Reading a minibinder's interface with a sponge Arf-GAP domain

The starting design is a 71-residue minibinder whose three helices all rest against an Arf-GAP domain-containing protein from Amphimedon queenslandica. Every structure and effect on binding described here comes from prediction, not from the laboratory.

Target sequence: LSVGLEFLDVPGNDKCADCSSSNPKWASINLGILLCIDCSGLHRSLGVHISKVRSVTLDDWDVEHQKIMCSLGNSKVNKILEYDIPSHVRKPVPSSP

Starting design: QELSFNQQVLAEAAELEQEGGDEDFDEGEDDEVVDEFMADADEDMSDVVKLYKKLRKARKKLLKKLAKAAQ

Co-folded model of the target and the binder:
Amino acid sequence: LSVGLEFLDVPGNDKCADCSSSNPKWASINLGILLCIDCSGLHRSLGVHISKVRSVTLDDWDVEHQKIMCSLGNSKVNKILEYDIPSHVRKPVPSSP
Amino acid sequence: QELSFNQQVLAEAAELEQEGGDEDFDEGEDDEVVDEFMADADEDMSDVVKLYKKLRKARKKLLKKLAKAAQ
């Protein structure tokens, strides 16, 4: 059962890792992050060797995938990728109106 | 719509894999960063650690491209 998936409470997992949309319902089980539906679609286009997408609500979750999600999470992953960005380089921001 | 930073890193990693570009990596510093953030990772997370090392290397190439474009 998906009741009480512990990784949903990991810091940062209340917002999409890529665009910060609230209440992401999709995940990348090899990257250990939560994603909104739009960003999950982009992840699917990159190939399963880059990102393996699962639905939080529609797919089954085994213990090993839940462990990865609990060990990483959006806050930790973003720190890994954002650490030591040179000050003269501006990060792209996801969507704005 | 513009891709997020994470999405651009992932796209860069996908391109590098197609080009067979392992030969151009300067890997020591990025490996240490991943090892530090994932110091508590156990054996069954080894594939995830390897993936993030690849992503940091792709990130390094992306940052060089962005710095060049900002000139």

The binder's first helix lies against the target's Asp18, Leu46, Ile50 and Pro92, and its second covers Ile80 and Tyr83. The third runs from the target's Lys67 past Leu31 to Val89. Each variant is built on and compared with the current lead, initially this design.

Does a variant with Asn6Glu and Asp44Glu outperform the starting design? No, it is predicted to underperform badly. In the lead, Asn6 hydrogen-bonds to the target's Asn78 and Ala17 backbone, while Asp44 forms a salt bridge with its Lys67. Glutamate cannot donate hydrogen bonds as asparagine does, which may matter, but the variant has no reliable pose to inspect.

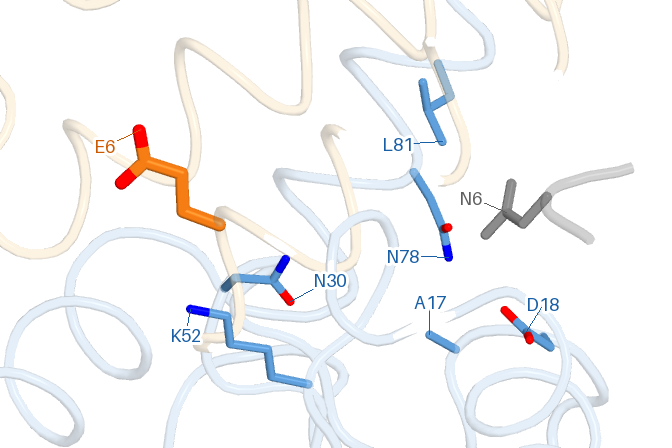
Asn6Glu, overlaid on the starting pose near target Ala17, Asp18 and Asn78, with the old side chain gray, the new orange and target residues blue. These views use one predicted model apiece and draw its polar contacts as dashes; the text counts only contacts that most of the models share.

Are Glu2Gln and Val33Ile favourable or unfavourable? Neither; in the prediction they look neutral. Position 2 only brushes the target's Val93 before and after, and Ile33 rests on its Tyr83 just as valine does. The lead stays.

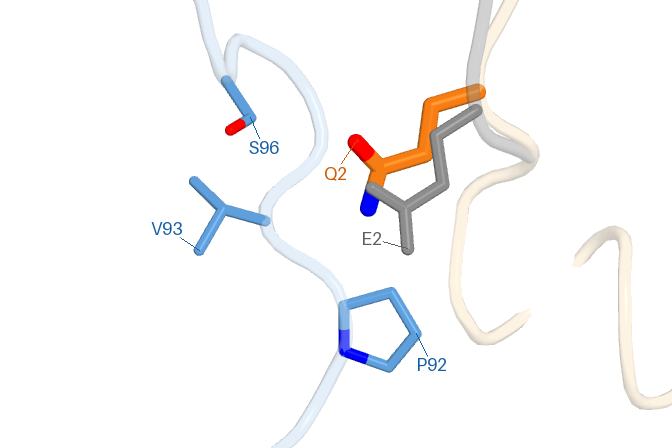
Glu2Gln near target Pro92, Val93 and Ser96.

Do Phe5Ile and Glu17Leu leave binding unchanged? No, predicted binding goes down. Phe5 nestles among the target's Leu81, Ile85, Lys91 and Pro92, whereas the shorter isoleucine only grazes Ile85. Leu17 gains packing on the target's His49, apparently too little to replace the ring.

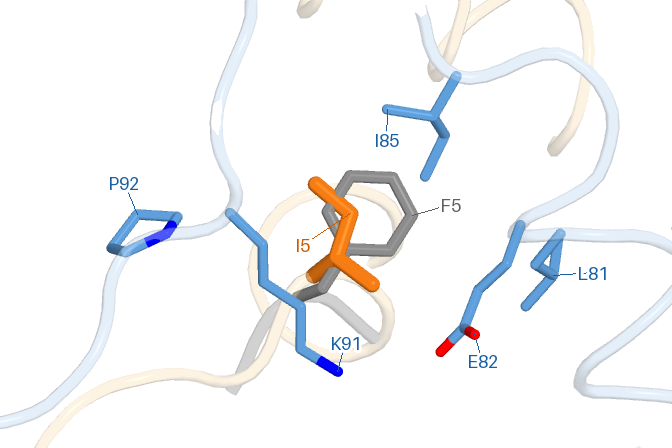
Phe5Ile among target Leu81, Ile85, Lys91 and Pro92.

Should Gln7Asn with Asp42Glu be a worry? Yes, binding is predicted to worsen. Asn7 keeps the hydrogen bond to the target's Asp18 but no longer reaches its Leu42. Glu42 preserves the salt bridge to target Lys67, so lost reach at position 7 seems the likelier cause.

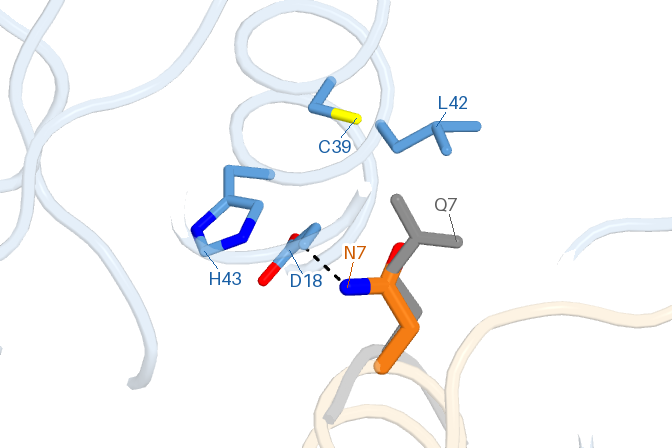
Gln7Asn beside target Asp18, Leu42 and His43.

Would Leu51Phe and Arg59Asn compromise the binder's hold? Unlikely; the modelled hold stays about the same. Phe51 keeps the target's Leu31 and trades Asn30 for Ile50. Asn59 retains arginine's hydrogen bond to the target's Leu81 backbone but loses those to Tyr83 and Asp84. A new salt bridge from binder Arg56 to that aspartate may compensate. Neither substitution is kept.

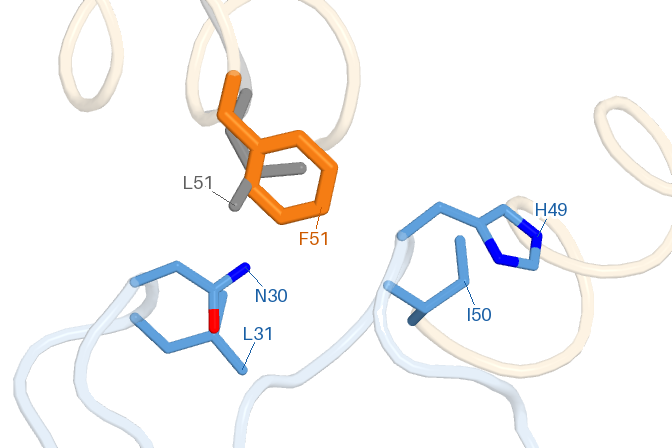
Leu51Phe near target Asn30, Leu31 and Ile50.

What is the verdict on Phe5Met with Leu51Gln? Unfavourable, with weaker predicted binding. Gln51 stays on the target's Leu31 and adds a hydrogen bond to its Ile50 backbone. Met5, like isoleucine, makes only glancing contact with target Ile85, suggesting that a greasy chain is no substitute for a flat ring here.

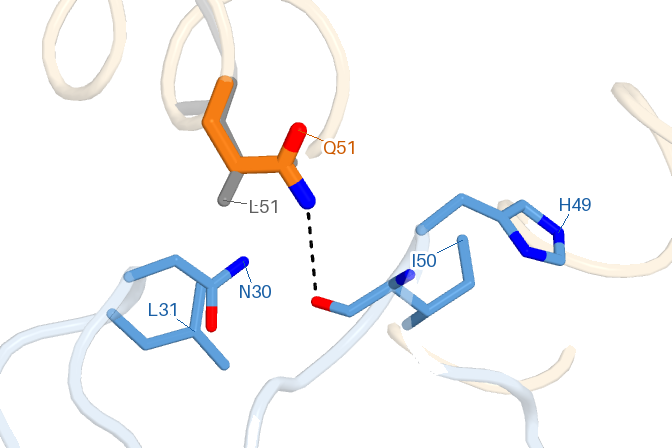
Leu51Gln near target Asn30, Leu31 and Ile50.

Does combining Glu2Gln, Val9Ile and Ala14Lys outperform the current lead? Yes, it is predicted to, and it becomes the lead. Ile9 packs against the target's Leu81, which valine hardly reaches. Lys14 keeps alanine's contact with target Ile50, lies along Leu46 and hydrogen-bonds to that residue's backbone. Gln2 remains peripheral, so the longer side chains at 9 and 14 plausibly supply the gain.

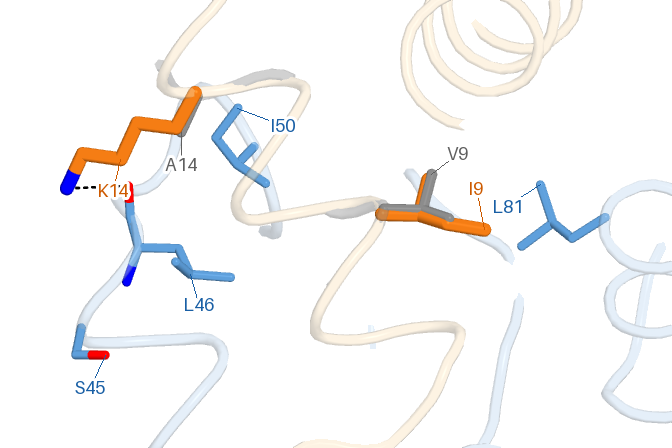
Ala14Lys and Val9Ile with target Leu46, Ile50 and Leu81.

Are Leu10His and Leu66Phe favourable or unfavourable? Unfavourable, by prediction. Leu10 fits among the target's Leu31, His43, Leu46 and Ile50, but the more polar histidine keeps only Leu46. Phe66 loosens leucine's contact with target Val89 and Pro92. Either ring may be the wrong shape for its site.

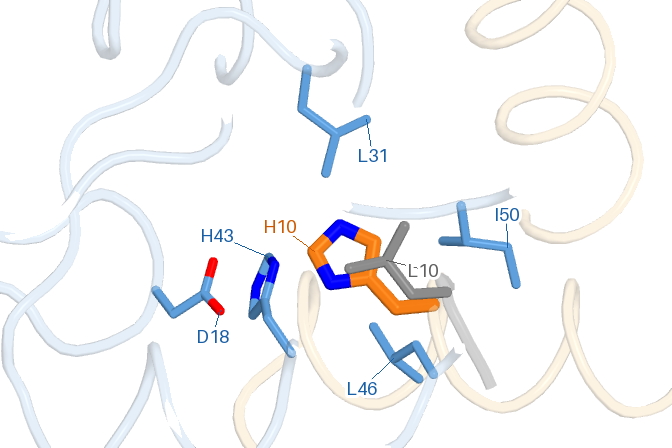
Leu10His among target Leu31, His43, Leu46 and Ile50.

Do Asn6Glu, Val33Ile and Tyr52Phe leave binding unchanged? No, computed binding falls. Glu6 loses asparagine's hydrogen bonds and sits near the target's like-charged Glu82. Phe52 still packs well but lacks the hydroxyl that bonds to the target's Leu31 backbone. Ile33 again rests on target Tyr83, so the other substitutions are the likelier causes.

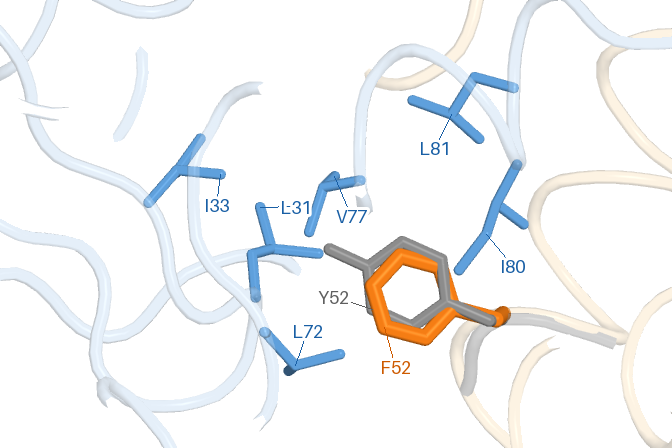
Tyr52Phe beside target Leu31, Leu72, Val77 and Ile80.

Is there reason to worry about Asp44Glu with Ala70Gln? No, the pair is expected to enhance binding, and both enter the lead. Glu44 maintains the salt bridge to the target's Lys67. Where alanine has no steady contact, Gln70 packs on target Arg90 and hydrogen-bonds to its backbone, probably securing the end of the third helix. Since Glu44 is tolerated here, suspicion for the first variant shifts toward Glu6.

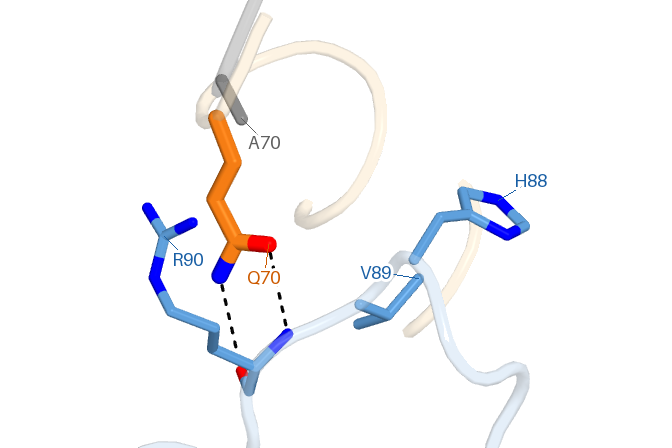
Ala70Gln near target His88, Val89 and Arg90.

Would Ser4Lys and Glu44Phe compromise the hold? Yes, the prediction is a looser hold. Lys4 stays against the target's Asp18 and adds Cys19. Phe44 packs on target Lys67 and Ile68 but cannot form a salt bridge, and the one from binder Asp42 disappears too. That lysine seems to prefer an acidic partner.

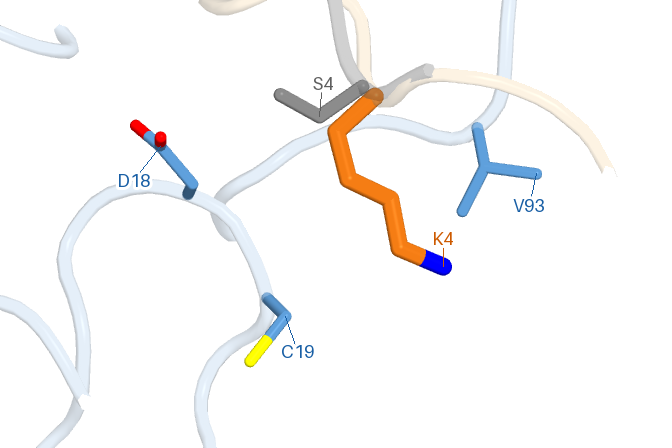
Ser4Lys beside target Asp18, Cys19 and Val93.

What is the verdict on Leu10Gln, Phe37Glu and Leu51Val? Strongly unfavourable, with much weaker predicted binding. Gln10 hydrogen-bonds to the target's His43 but leaves Leu31 and Ile50. Glu37 keeps target Ile80 while losing the ring's packing on Lys79 and Tyr83, and Val51 retains only Leu31. Stripping nonpolar contact from all three helices probably explains the drop.

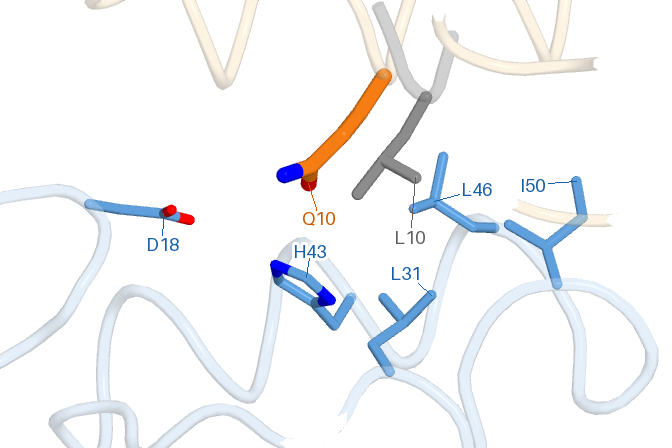
Leu10Gln among target Leu31, His43, Leu46 and Ile50.

Does the variant with Glu44Asp and Tyr52Leu outperform the current lead? No, it is predicted to underperform. Asp44 still pairs with the target's Lys67. Leu52, however, gives up tyrosine's hydrogen bond to the target's Leu31 backbone and only skims Leu72, Val77 and Ile80, suggesting an underfilled site.

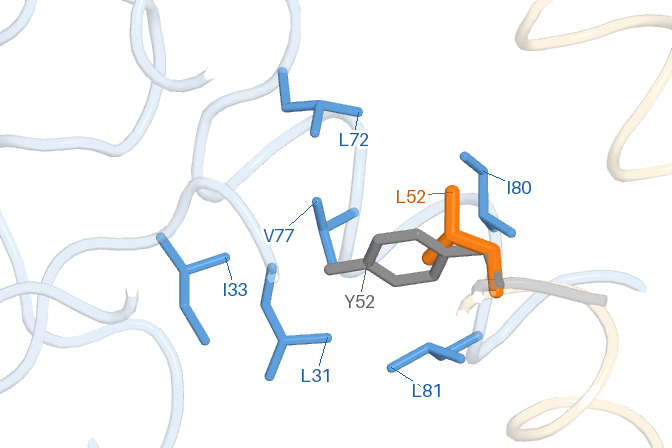
Tyr52Leu beside target Leu31, Leu72, Val77 and Ile80.

Are Phe5Tyr and Gln7Met favourable or unfavourable? Favourable in the prediction, and this variant takes the lead. Tyr5 preserves the ring's packing and adds a hydrogen bond to the target's Leu81 backbone. Met7 gives up glutamine's bond to target Asp18 but spreads across Leu42, His43 and Leu46, a largely nonpolar surface that suits it. Either could be responsible.

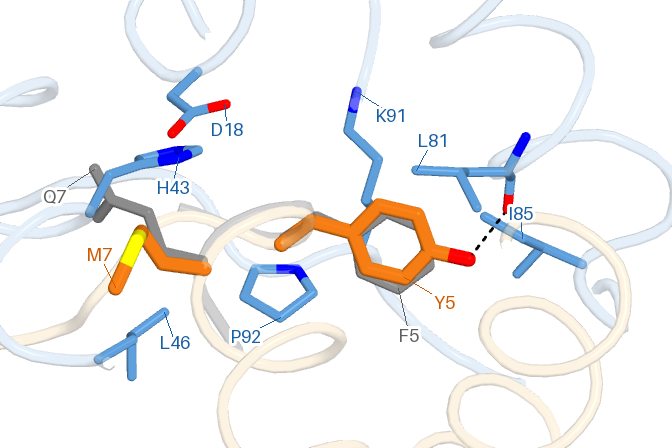
Phe5Tyr and Gln7Met with target His43, Leu46, Leu81 and Pro92.

Do Tyr5Asp, Leu10Val and Arg59Glu leave binding unchanged? No, predicted binding drops sharply. No dependable pose emerges, so any explanation rests on what is removed: the ring against the target's Pro92, leucine's reach toward its Leu31 and Ile50, and arginine's bonds to its Leu81, Tyr83 and Asp84 backbone. The new acids might also repel target Glu82 and Asp84.

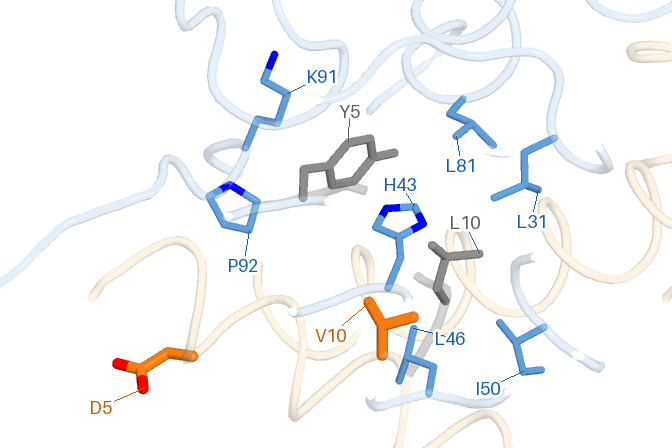
Tyr5Asp and Leu10Val, overlaid on the lead's pose near target Leu31, Leu46, Leu81 and Pro92.

Should Lys14His and Arg56Gln cause concern? Yes, binding is predicted to worsen greatly. His14 still packs on the target's Leu46 and Ile50 but loses the backbone hydrogen bond. Gln56 hardly meets target Ile80 and Tyr83, whose backbone arginine bonds to. Both sites seem to reward a long, basic hydrogen-bond donor.

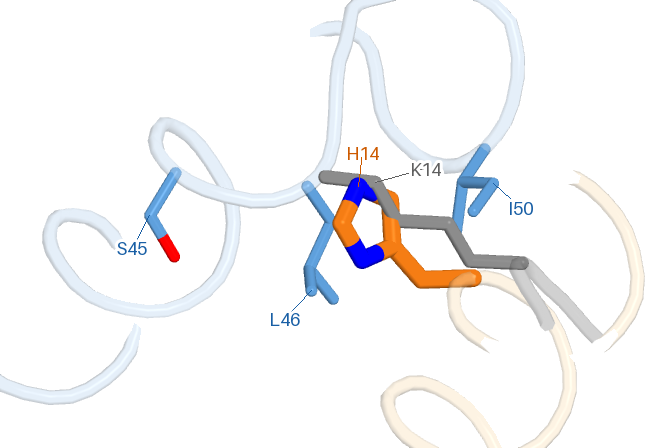
Lys14His near target Ser45, Leu46 and Ile50.

Would Met7Ile and Gln70Lys compromise the hold? Yes, they are expected to weaken it. The shorter Ile7 keeps the target's Leu42 and His43 but misses Leu46. Lys70 loses glutamine's hydrogen bond and packing at target Arg90, perhaps because their positive charges repel.

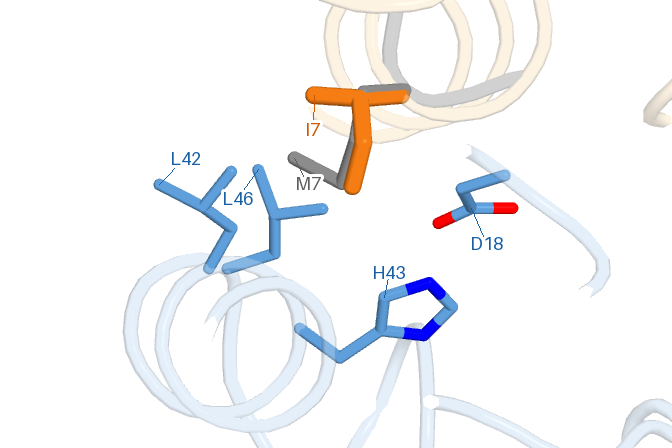
Met7Ile beside target Leu42, His43 and Leu46.

What is the verdict on Leu55Ile with Gln70Asn? Very unfavourable, with far weaker computed binding. Position 55 only brushes the target's Leu31 and Leu81 either way. The shorter Asn70 leaves target Arg90 and bonds to the His88 backbone instead. The binder's second helix also loses some packing, but these changes do not fully explain so large a drop.

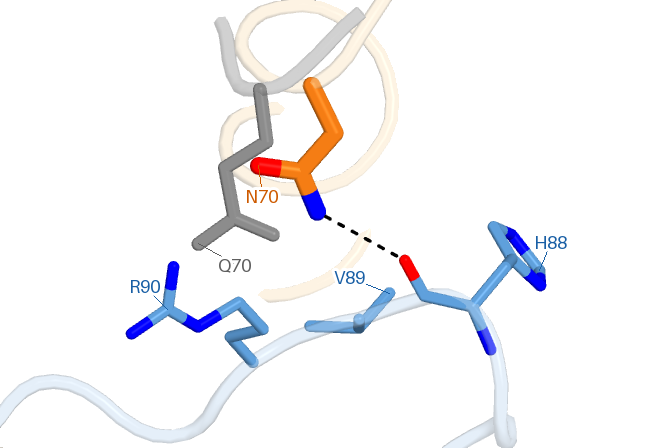
Gln70Asn near target His88, Val89 and Arg90.

Does a variant with Gln1Tyr, Glu44Asn and Arg56Ile outperform the current lead? No, it is predicted to fall far short. Tyr1 firms up a faint contact with the target's Ser95. Asn44 bonds to target Glu64 instead of Lys67, which also loses binder Asp42. Ile56 still packs on target Ile80 but cannot make arginine's backbone hydrogen bonds. These polar losses probably dominate.

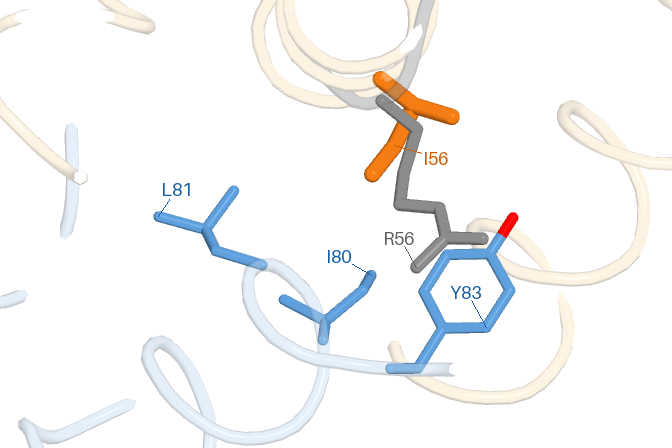
Arg56Ile beside target Ile80, Leu81 and Tyr83.

The best design overall carries Glu2Gln, Phe5Tyr, Gln7Met, Val9Ile, Ala14Lys, Asp44Glu and Ala70Gln. It is predicted to bind far better than the start, with a confidently modelled interface.

Final design: QQLSYNMQILAEAKELEQEGGDEDFDEGEDDEVVDEFMADADEEMSDVVKLYKKLRKARKKLLKKLAKAQQ

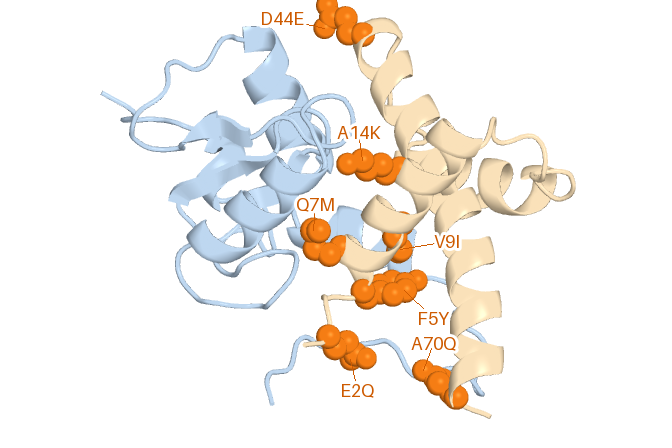
The whole final complex, with the target pale blue, the binder pale orange and side chains that differ from the start as orange spheres.

Because substitutions always come in groups, the lessons for single positions are inferences. For packing, the predictions favor an aromatic ring at binder position 5 against the target's Ile85 and Pro92, with tyrosine adding a backbone bond. They favor methionine at 7, isoleucine at 9 and leucine at 10 on the nonpolar surfaces around target Leu46, Ile50 and Leu81, with phenylalanine at 37 and tyrosine at 52 flanking target Ile80 and Leu31 respectively.

For polar contacts, the predictions favor side chains that reach the target's backbone: asparagine at 6, lysine at 14, arginine at 56 and glutamine at 70. Acids at binder positions 42 and 44 suit target Lys67, while positions 2, 33, 51 and 59 tolerate some change. The predictions argue against an acid at 6, polar residues at 10, losing the rings at 5, 37 or 52, and shortening the side chains at 7, 56 or 70.